User: The target is a DUF3189 family protein from Alkaliphilus.

Target sequence: MKYIYVFKKNDYAALLAAYIHLKMDYKHIKTKAIEPMKLFFMGIDHKLNEVYIIKSSCKIKILINILNGLATIFNHSIIIINLSKYDSFFYRINKKELNRSINKRMLEWRL

Starting nanobody, numbered sequentially: DVQLVESGGGLVQPGGSLRLSCAASESTLGGYMMAWYRQGPGEQRELVAVIFTDGSTKYADSVKGRFTISRDNAKNMVYLLMSNLRPEDTAVYYCNRNFFSPWGQGTQVTVSS

Backbone model:
Amino acid sequence: MKYIYVFKKNDYAALLAAYIHLKMDYKHIKTKAIEPMKLFFMGIDHKLNEVYIIKSSCKIKILINILNGLATIFNHSIIIINLSKYDSFFYRINKKELNRSINKRMLEWRL
Amino acid sequence: DVQLVESGGGLVQPGGSLRLSCAASESTLGGYMMAWYRQGPGEQRELVAVIFTDGSTKYADSVKGRFTISRDNAKNMVYLLMSNLRPEDTAVYYCNRNFFSPWGQGTQVTVSS
Repeated sequence: MKYIYVFKKNDYAALLAAYIHLKMDYKHIKTKAIEPMKLFFMGIDHKLNEVYIIKSSCKIKILINILNGLATIFNHSIIIINLSKYDSFFYRINKKELNRSINKRMLEWRL
Repeated sequence: DVQLVESGGGLVQPGGSLRLSCAASESTLGGYMMAWYRQGPGEQRELVAVIFTDGSTKYADSVKGRFTISRDNAKNMVYLLMSNLRPEDTAVYYCNRNFFSPWGQGTQVTVSS
């Protein structure tokens, strides 16, 4: 299974979601500028799922359609997690609420 | 920047053994999750083995019991010991580190009589 976290503006939220999924210490996330429209490998979870992030330069729905189309053509099992909720100014400046919200979503997905 | 170099591939007979090596020239591999992948002719790249930061390991079912992933942090090396090789193990083998690691050139393993 391949998990793909898609986002547009909030690089920290994407890194945080991947760290939480991989059960890594997210108190020490190294910030990195993320090049748009490139699939970045973040790691493998203990269920042998691959975890990726991808920053969109287009509307998120367009990127999601592209990813689903590629998965169908190559017969890949993918799960797309849309993080565009966290592109808002509120979540970009309020890391406490961001952390709480992402942790809640990860529990709901049993990640 | 992480640049990973795979080595140790070659031509072997069925039932043979090889040890693959993975090195980085300018980055540490210790403290990272490391994995081996392979890509056969006309196939998708597939996960073969993983070693996690706590030293635990997991394997694809197709190689379980025949392949062993290990690391030597003092030498900054990751290994894949392949035993009882089969023709279907013929592939280019790649190592990968988590976090923004580009794919290297890989090392060719050919199992043929």

Model: Every structure and effect described here is computed by prediction, and none is measured.

User: Does F52V, in the binder's CDR2, leave binding unchanged?

Model: No, predicted binding drops sharply. F52 rests against target D45 and H46, whereas the mutant has no reliably placed complex. Valine probably lacks the reach and flat surface to cover that loop edge. The starting design remains the current lead.

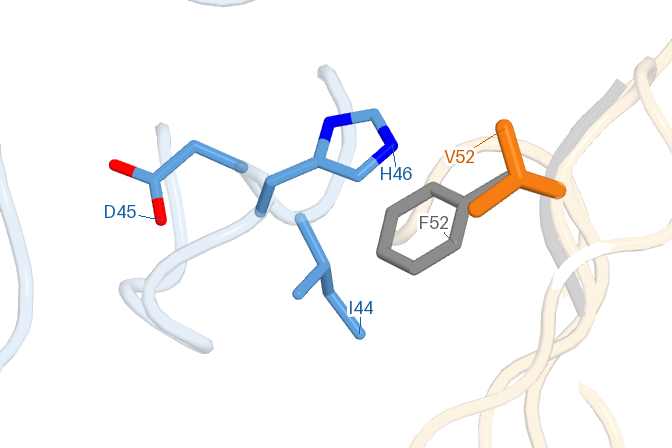
F52V is overlaid on the earlier pose near target I44, D45 and H46, with the old side chain gray, the new one orange and target residues blue. Each close-up shows one of several predicted models, with close polar atoms joined by dashes; the text follows the consensus of the predictions, so the two can differ.

User: Is the N98G mutant, in CDR3, a better binder than the current lead?

Model: Yes, it is predicted to be better and becomes the current lead. N98 only grazes target M24, F41, M42 and G43, and glycine stays near the last three. Binder D1 gains a salt bridge with target K32, and binder Y32 and Y37 now meet target M24 and F41, respectively, although binder F100 loses a backbone hydrogen bond to F41. Glycine may let the loop settle more comfortably.

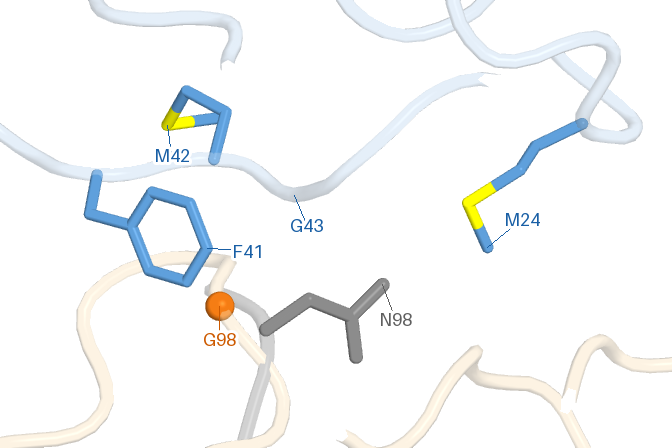
N98G is shown with target M24, F41, M42 and G43.

User: Does S56E, in CDR2, improve complementarity with the target?

Model: No, predicted binding is about the same. Both side chains merely brush target H46, so the added charge seems to find no useful partner. S56 stays.

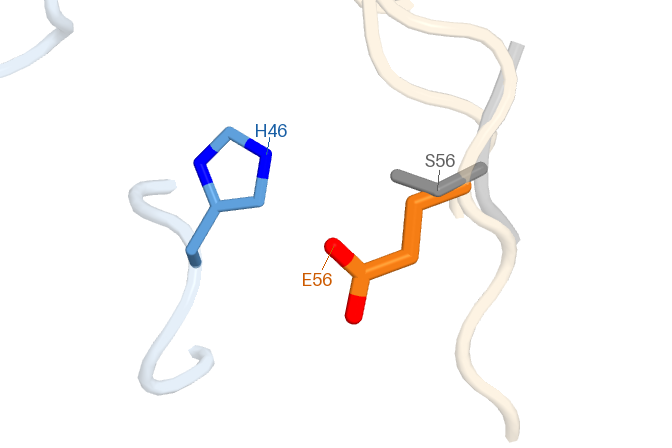
S56E is shown with target H46.

User: What's the verdict on G98L?

Model: Unfavourable, with much weaker predicted binding. G98 lies beside the target strand at F41, M42 and G43, and with leucine the complex becomes uncertain. A branched, hydrophobic side chain may fit poorly there, though no dependable contacts confirm this. G98 stays.

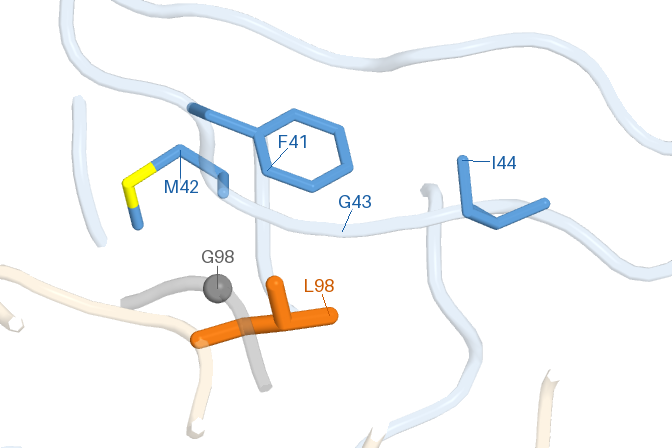
G98L is shown with target F41, M42, G43 and I44.

User: Is this binder improved by K58R, in CDR2?

Model: It appears not; predicted binding hardly changes. K58 lies against target L48 and hydrogen-bonds to the backbone of target H46. Arginine, also long and positive, keeps the L48 contact but loses the bond, which therefore looks dispensable. K58 stays.

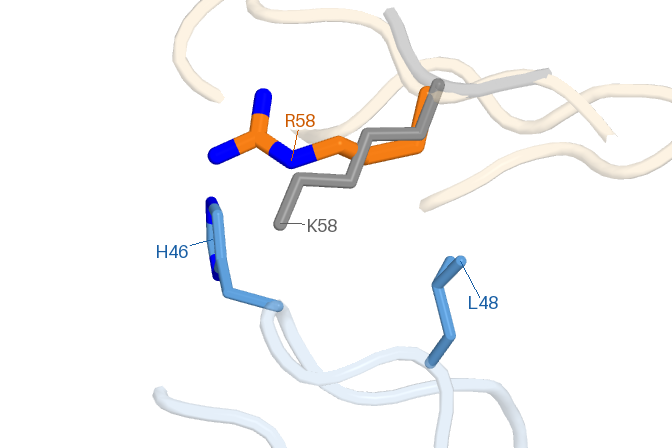
K58R is shown with target H46 and L48.

User: Which way does F99V, in CDR3, shift affinity?

Model: Neither way; predicted affinity is about level. Valine loses the ring's contact with target L22 but still meets Y19, M24 and M42, and keeps the backbone hydrogen bonds to F41 and M42. Elsewhere, binder T53 and S56 gain hydrogen bonds, while binder Y37 loses contacts. The backbone pairing may matter more than the ring. The mutation is not kept.

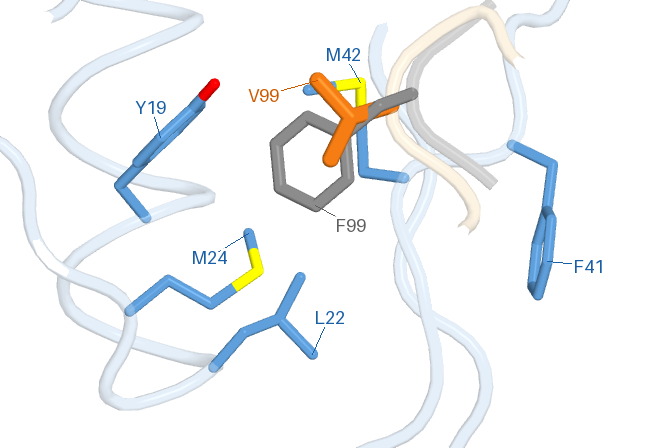
F99V is shown with target Y19, L22, M24, F41 and M42.

User: Does K58V leave binding unchanged?

Model: No, predicted binding goes down. Valine still touches target L48 and loses the hydrogen bond to the H46 backbone. Arginine loses that bond without penalty, so the cost more plausibly comes from giving up length or positive charge. K58 stays.

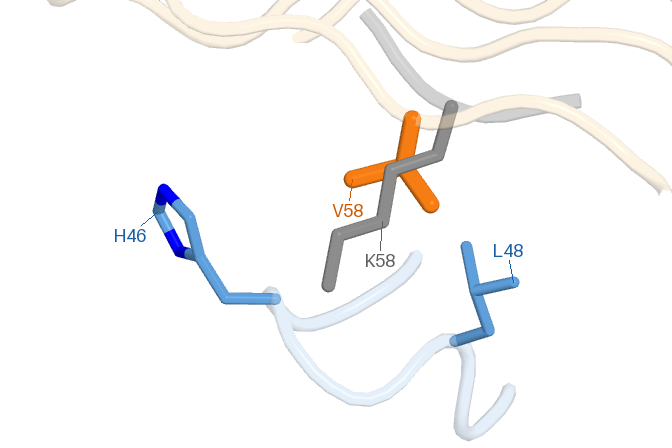
K58V is shown with target H46 and L48.

User: Is the G31Y mutant, in CDR1, better than the current lead?

Model: No, they are predicted to be on par. Glycine and tyrosine alike make only glancing contact with target M24, so the ring apparently finds little to cover in this design. The mutation is set aside.

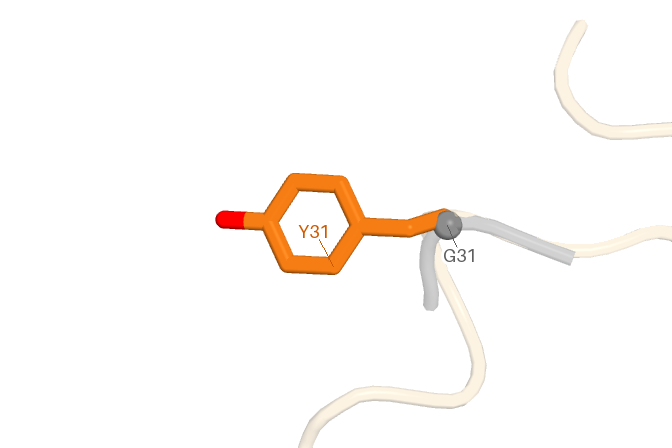
G31Y is shown, with no target residue close enough to be drawn.

User: Does M33N, in CDR1, improve complementarity?

Model: Yes, predicted binding improves, making this the current lead. Methionine lies on target G43 and I44, while asparagine contacts target M24 and hydrogen-bonds to the backbone of L22. A short amide seems well suited to that backbone. Binder F99 also reaches target A18, though it loses its backbone bond to M42, and binder Y37 loses its hydrogen bond to target E50.

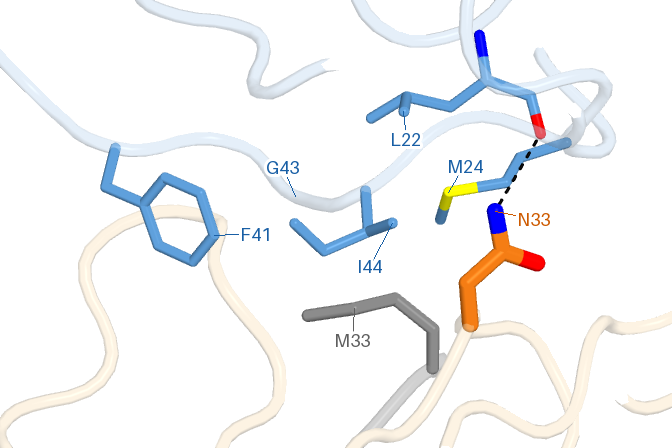
M33N is shown with target L22, M24, F41, G43 and I44.

User: What's the verdict on D54A/F100Q, in CDR2 and CDR3?

Model: Unfavourable, with far weaker predicted binding. Alanine loses D54's hydrogen bond to target H46. F100 nestles among target L15, K32, I34, F40, M42 and I53, whereas glutamine keeps only F40 and adds a backbone bond to F41. Leaving that largely hydrophobic pocket unfilled is a plausible cost, but the two effects cannot be separated. Neither mutation is kept.

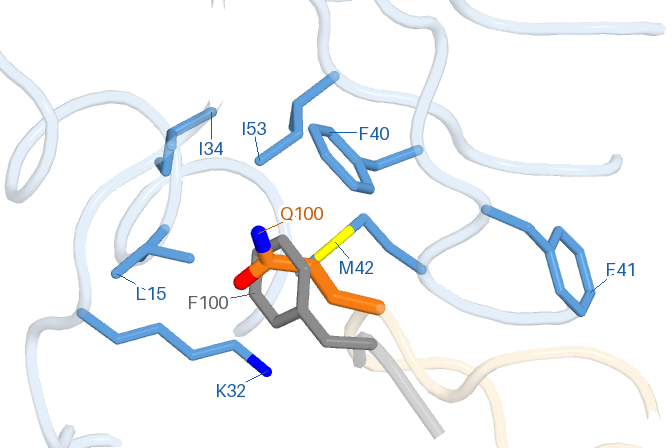
F100Q is shown with target L15, K32, I34, F40, F41, M42 and I53.

User: Is this binder improved by F52L?

Model: It appears not; predicted binding worsens greatly. The binder docks differently, with L52 against target F41 instead of D45 and H46. Since valine also fares badly, hydrophobicity alone seems insufficient, and the flat ring may help hold the orientation. F52 stays.

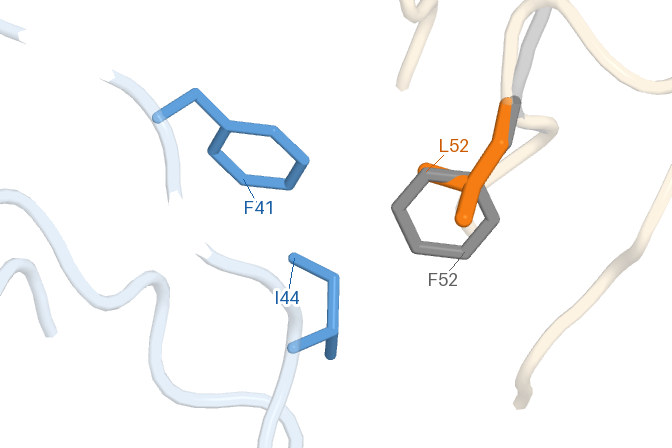
F52L is shown near target F41 and I44, with the old binder overlaid on the new pose.

User: Which way does N33R shift affinity?

Model: Steeply downward, by prediction. Asparagine's contacts with target L22 and M24 disappear. In an altered pose, arginine touches target F41, forms a salt bridge with target E50 and hydrogen-bonds to target Y52. The long, charged side chain probably does not suit the original site, and its new partners do not compensate. N33 stays.

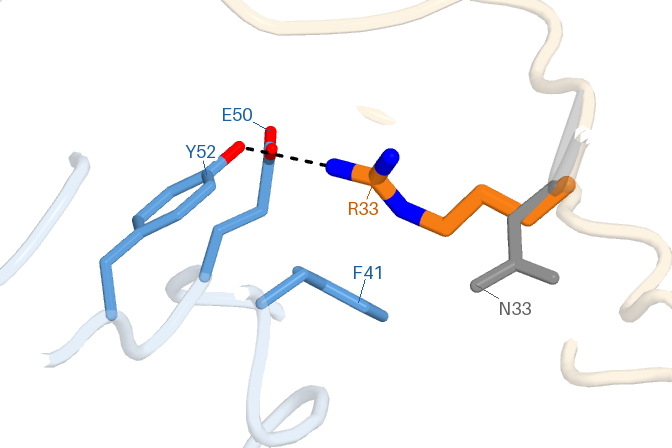
N33R is shown near target F41, E50 and Y52, with the old binder overlaid on the new pose.

User: Does F100H leave binding unchanged?

Model: No, predicted binding falls. Histidine keeps target K32 but loses L15, I34, F40, M42 and I53, and binder F99 slips off target A18. A smaller, more polar ring seems a poor match for this greasy pocket. F100 stays.

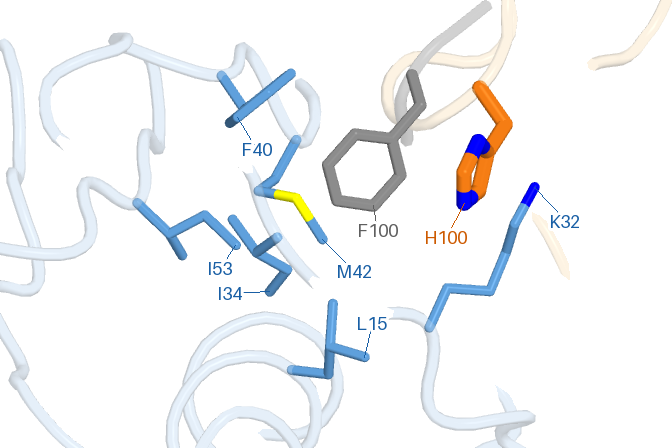
F100H is shown with target L15, K32, I34, F40, M42 and I53.

User: Is the G98Q/F99G mutant better than the current lead?

Model: No, the predictions put them on par. Q98 adds packing against target M24 and G43 and a hydrogen bond to the I44 backbone. G99 gives up the ring's packing and the backbone bond to target F41, but its backbone bonds to target Y19 and M42. Position 98 can thus hold a larger, polar residue, at least beside G99. Neither mutation is kept.

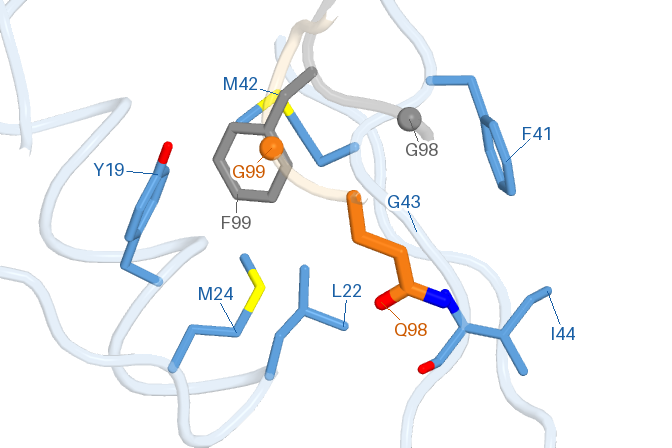
G98Q/F99G is shown with target Y19, L22, M24, F41, M42, G43 and I44.

User: Does F99G alone improve complementarity?

Model: No, predicted binding is essentially unchanged, so Q98 is not needed to offset it. Packing against target A18, Y19, L22, M24 and M42 vanishes, and the backbone bond moves from F41 to M42. Binder Y32 now meets target Y19, binder T53 meets target M24, and binder G31 pairs with the backbone of target D25. These neighbours may make up for the missing ring. F99 stays.

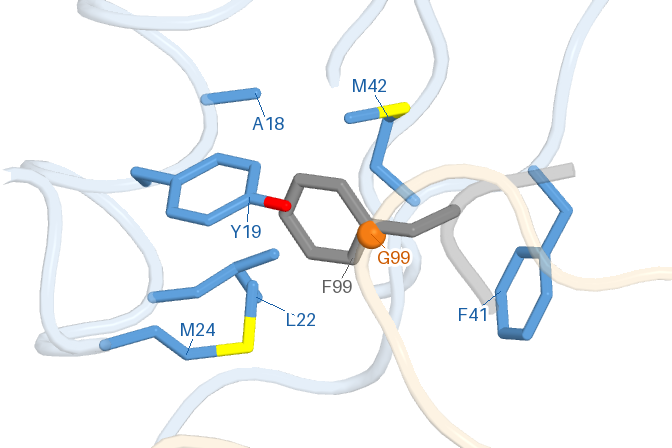
F99G is shown with target A18, Y19, L22, M24, F41 and M42.

User: What's the verdict on G31S/F52E?

Model: Unfavourable, with much weaker predicted binding and no trustworthy pose. G31 only skims target M24, while F52 covers target D45 and H46. Glutamate would remove the ring and put a negative charge near D45. That fits the other results at 52, though serine's share is unknown. Neither mutation is kept.

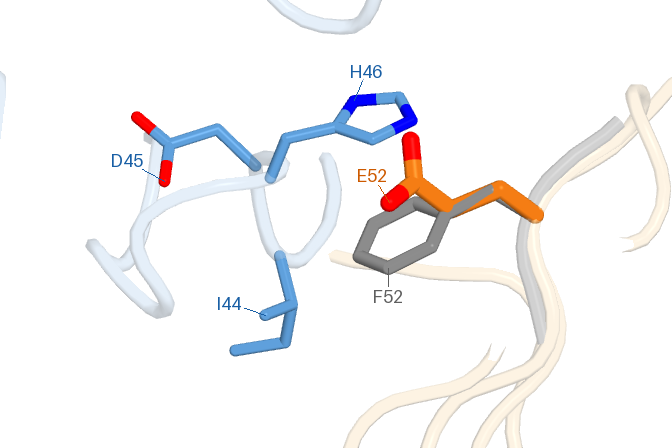
F52E is overlaid on the earlier pose near target I44, D45 and H46.

User: Is this binder improved by Y32F/F52L?

Model: It appears not; predicted binding is far worse. The pose changes, binder residue 32 loses target M24, and L52 leaves target D45 and H46 to graze F41. F52L alone also causes a large drop, so this says little about Y32's hydroxyl. Both mutations are dropped.

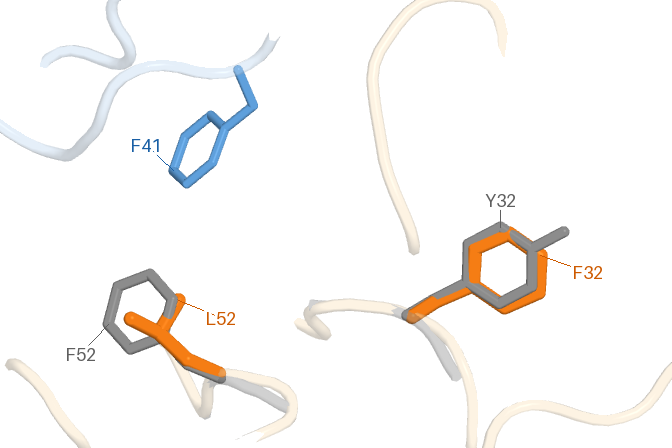
Y32F/F52L is shown near target F41, with the old binder overlaid on the new pose.

User: Which way does G31Y/F99V shift affinity?

Model: Upward; predicted affinity rises, and this becomes the current lead. Y31 rests on target H28, where glycine only brushes M24. V99 gives up target A18, L22 and M24, keeps Y19 and M42, and forms backbone bonds with both F41 and M42. Binder D54 loses its bond to target H46, and binder F100 loses target M42. Each mutation alone is neutral in the design lacking M33N, so the gain may depend on their pairing or on N33, and neither can take sole credit.

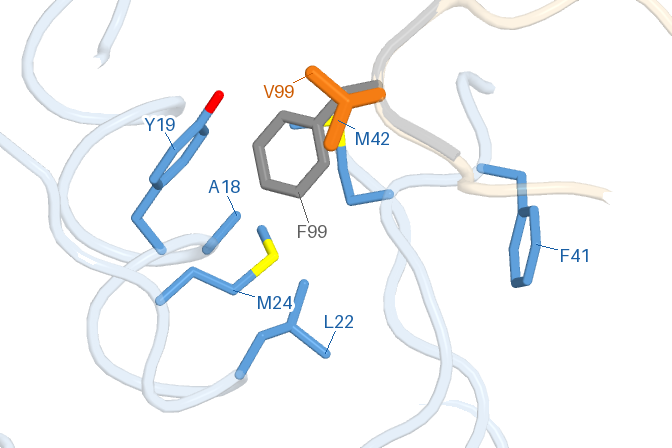
F99V is shown with target A18, Y19, L22, M24, F41 and M42.

User: Which design is best overall, and what does this target want?

Model: The best carries G31Y/M33N/N98G/F99V. It is predicted to bind far better than the start, with a confidently modelled interface.

Final sequence: DVQLVESGGGLVQPGGSLRLSCAASESTLGYYNMAWYRQGPGEQRELVAVIFTDGSTKYADSVKGRFTISRDNAKNMVYLLMSNLRPEDTAVYYCNRGVFSPWGQGTQVTVSS

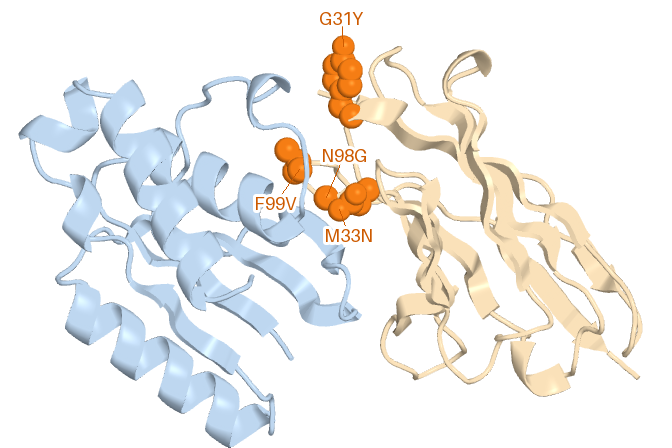
The whole final complex shows the target in pale blue, the binder in pale orange and the side chains that differ from the start as orange spheres.

The predictions favor two phenylalanine anchors on the binder: F52 against target D45 and H46, and F100 among target L15, K32, I34 and F40. Between them, the backbone of binder residue 99 pairs with the target strand at F41 and M42, while its side chain can vary. Binder L47 and V50 provide hydrophobic cover for target I44.

They also favor a short amide at binder position 33 for the target's L22 backbone, glycine at 98, and a long, positive residue at 58 beside target L48. Tyrosine at 31, against target H28, is favored in the company of N33 and V99.

The changes to avoid, by these predictions, are aliphatic or acidic residues at 52, polar replacements at 100, arginine at 33, valine at 58, and leucine at 98 beside F99.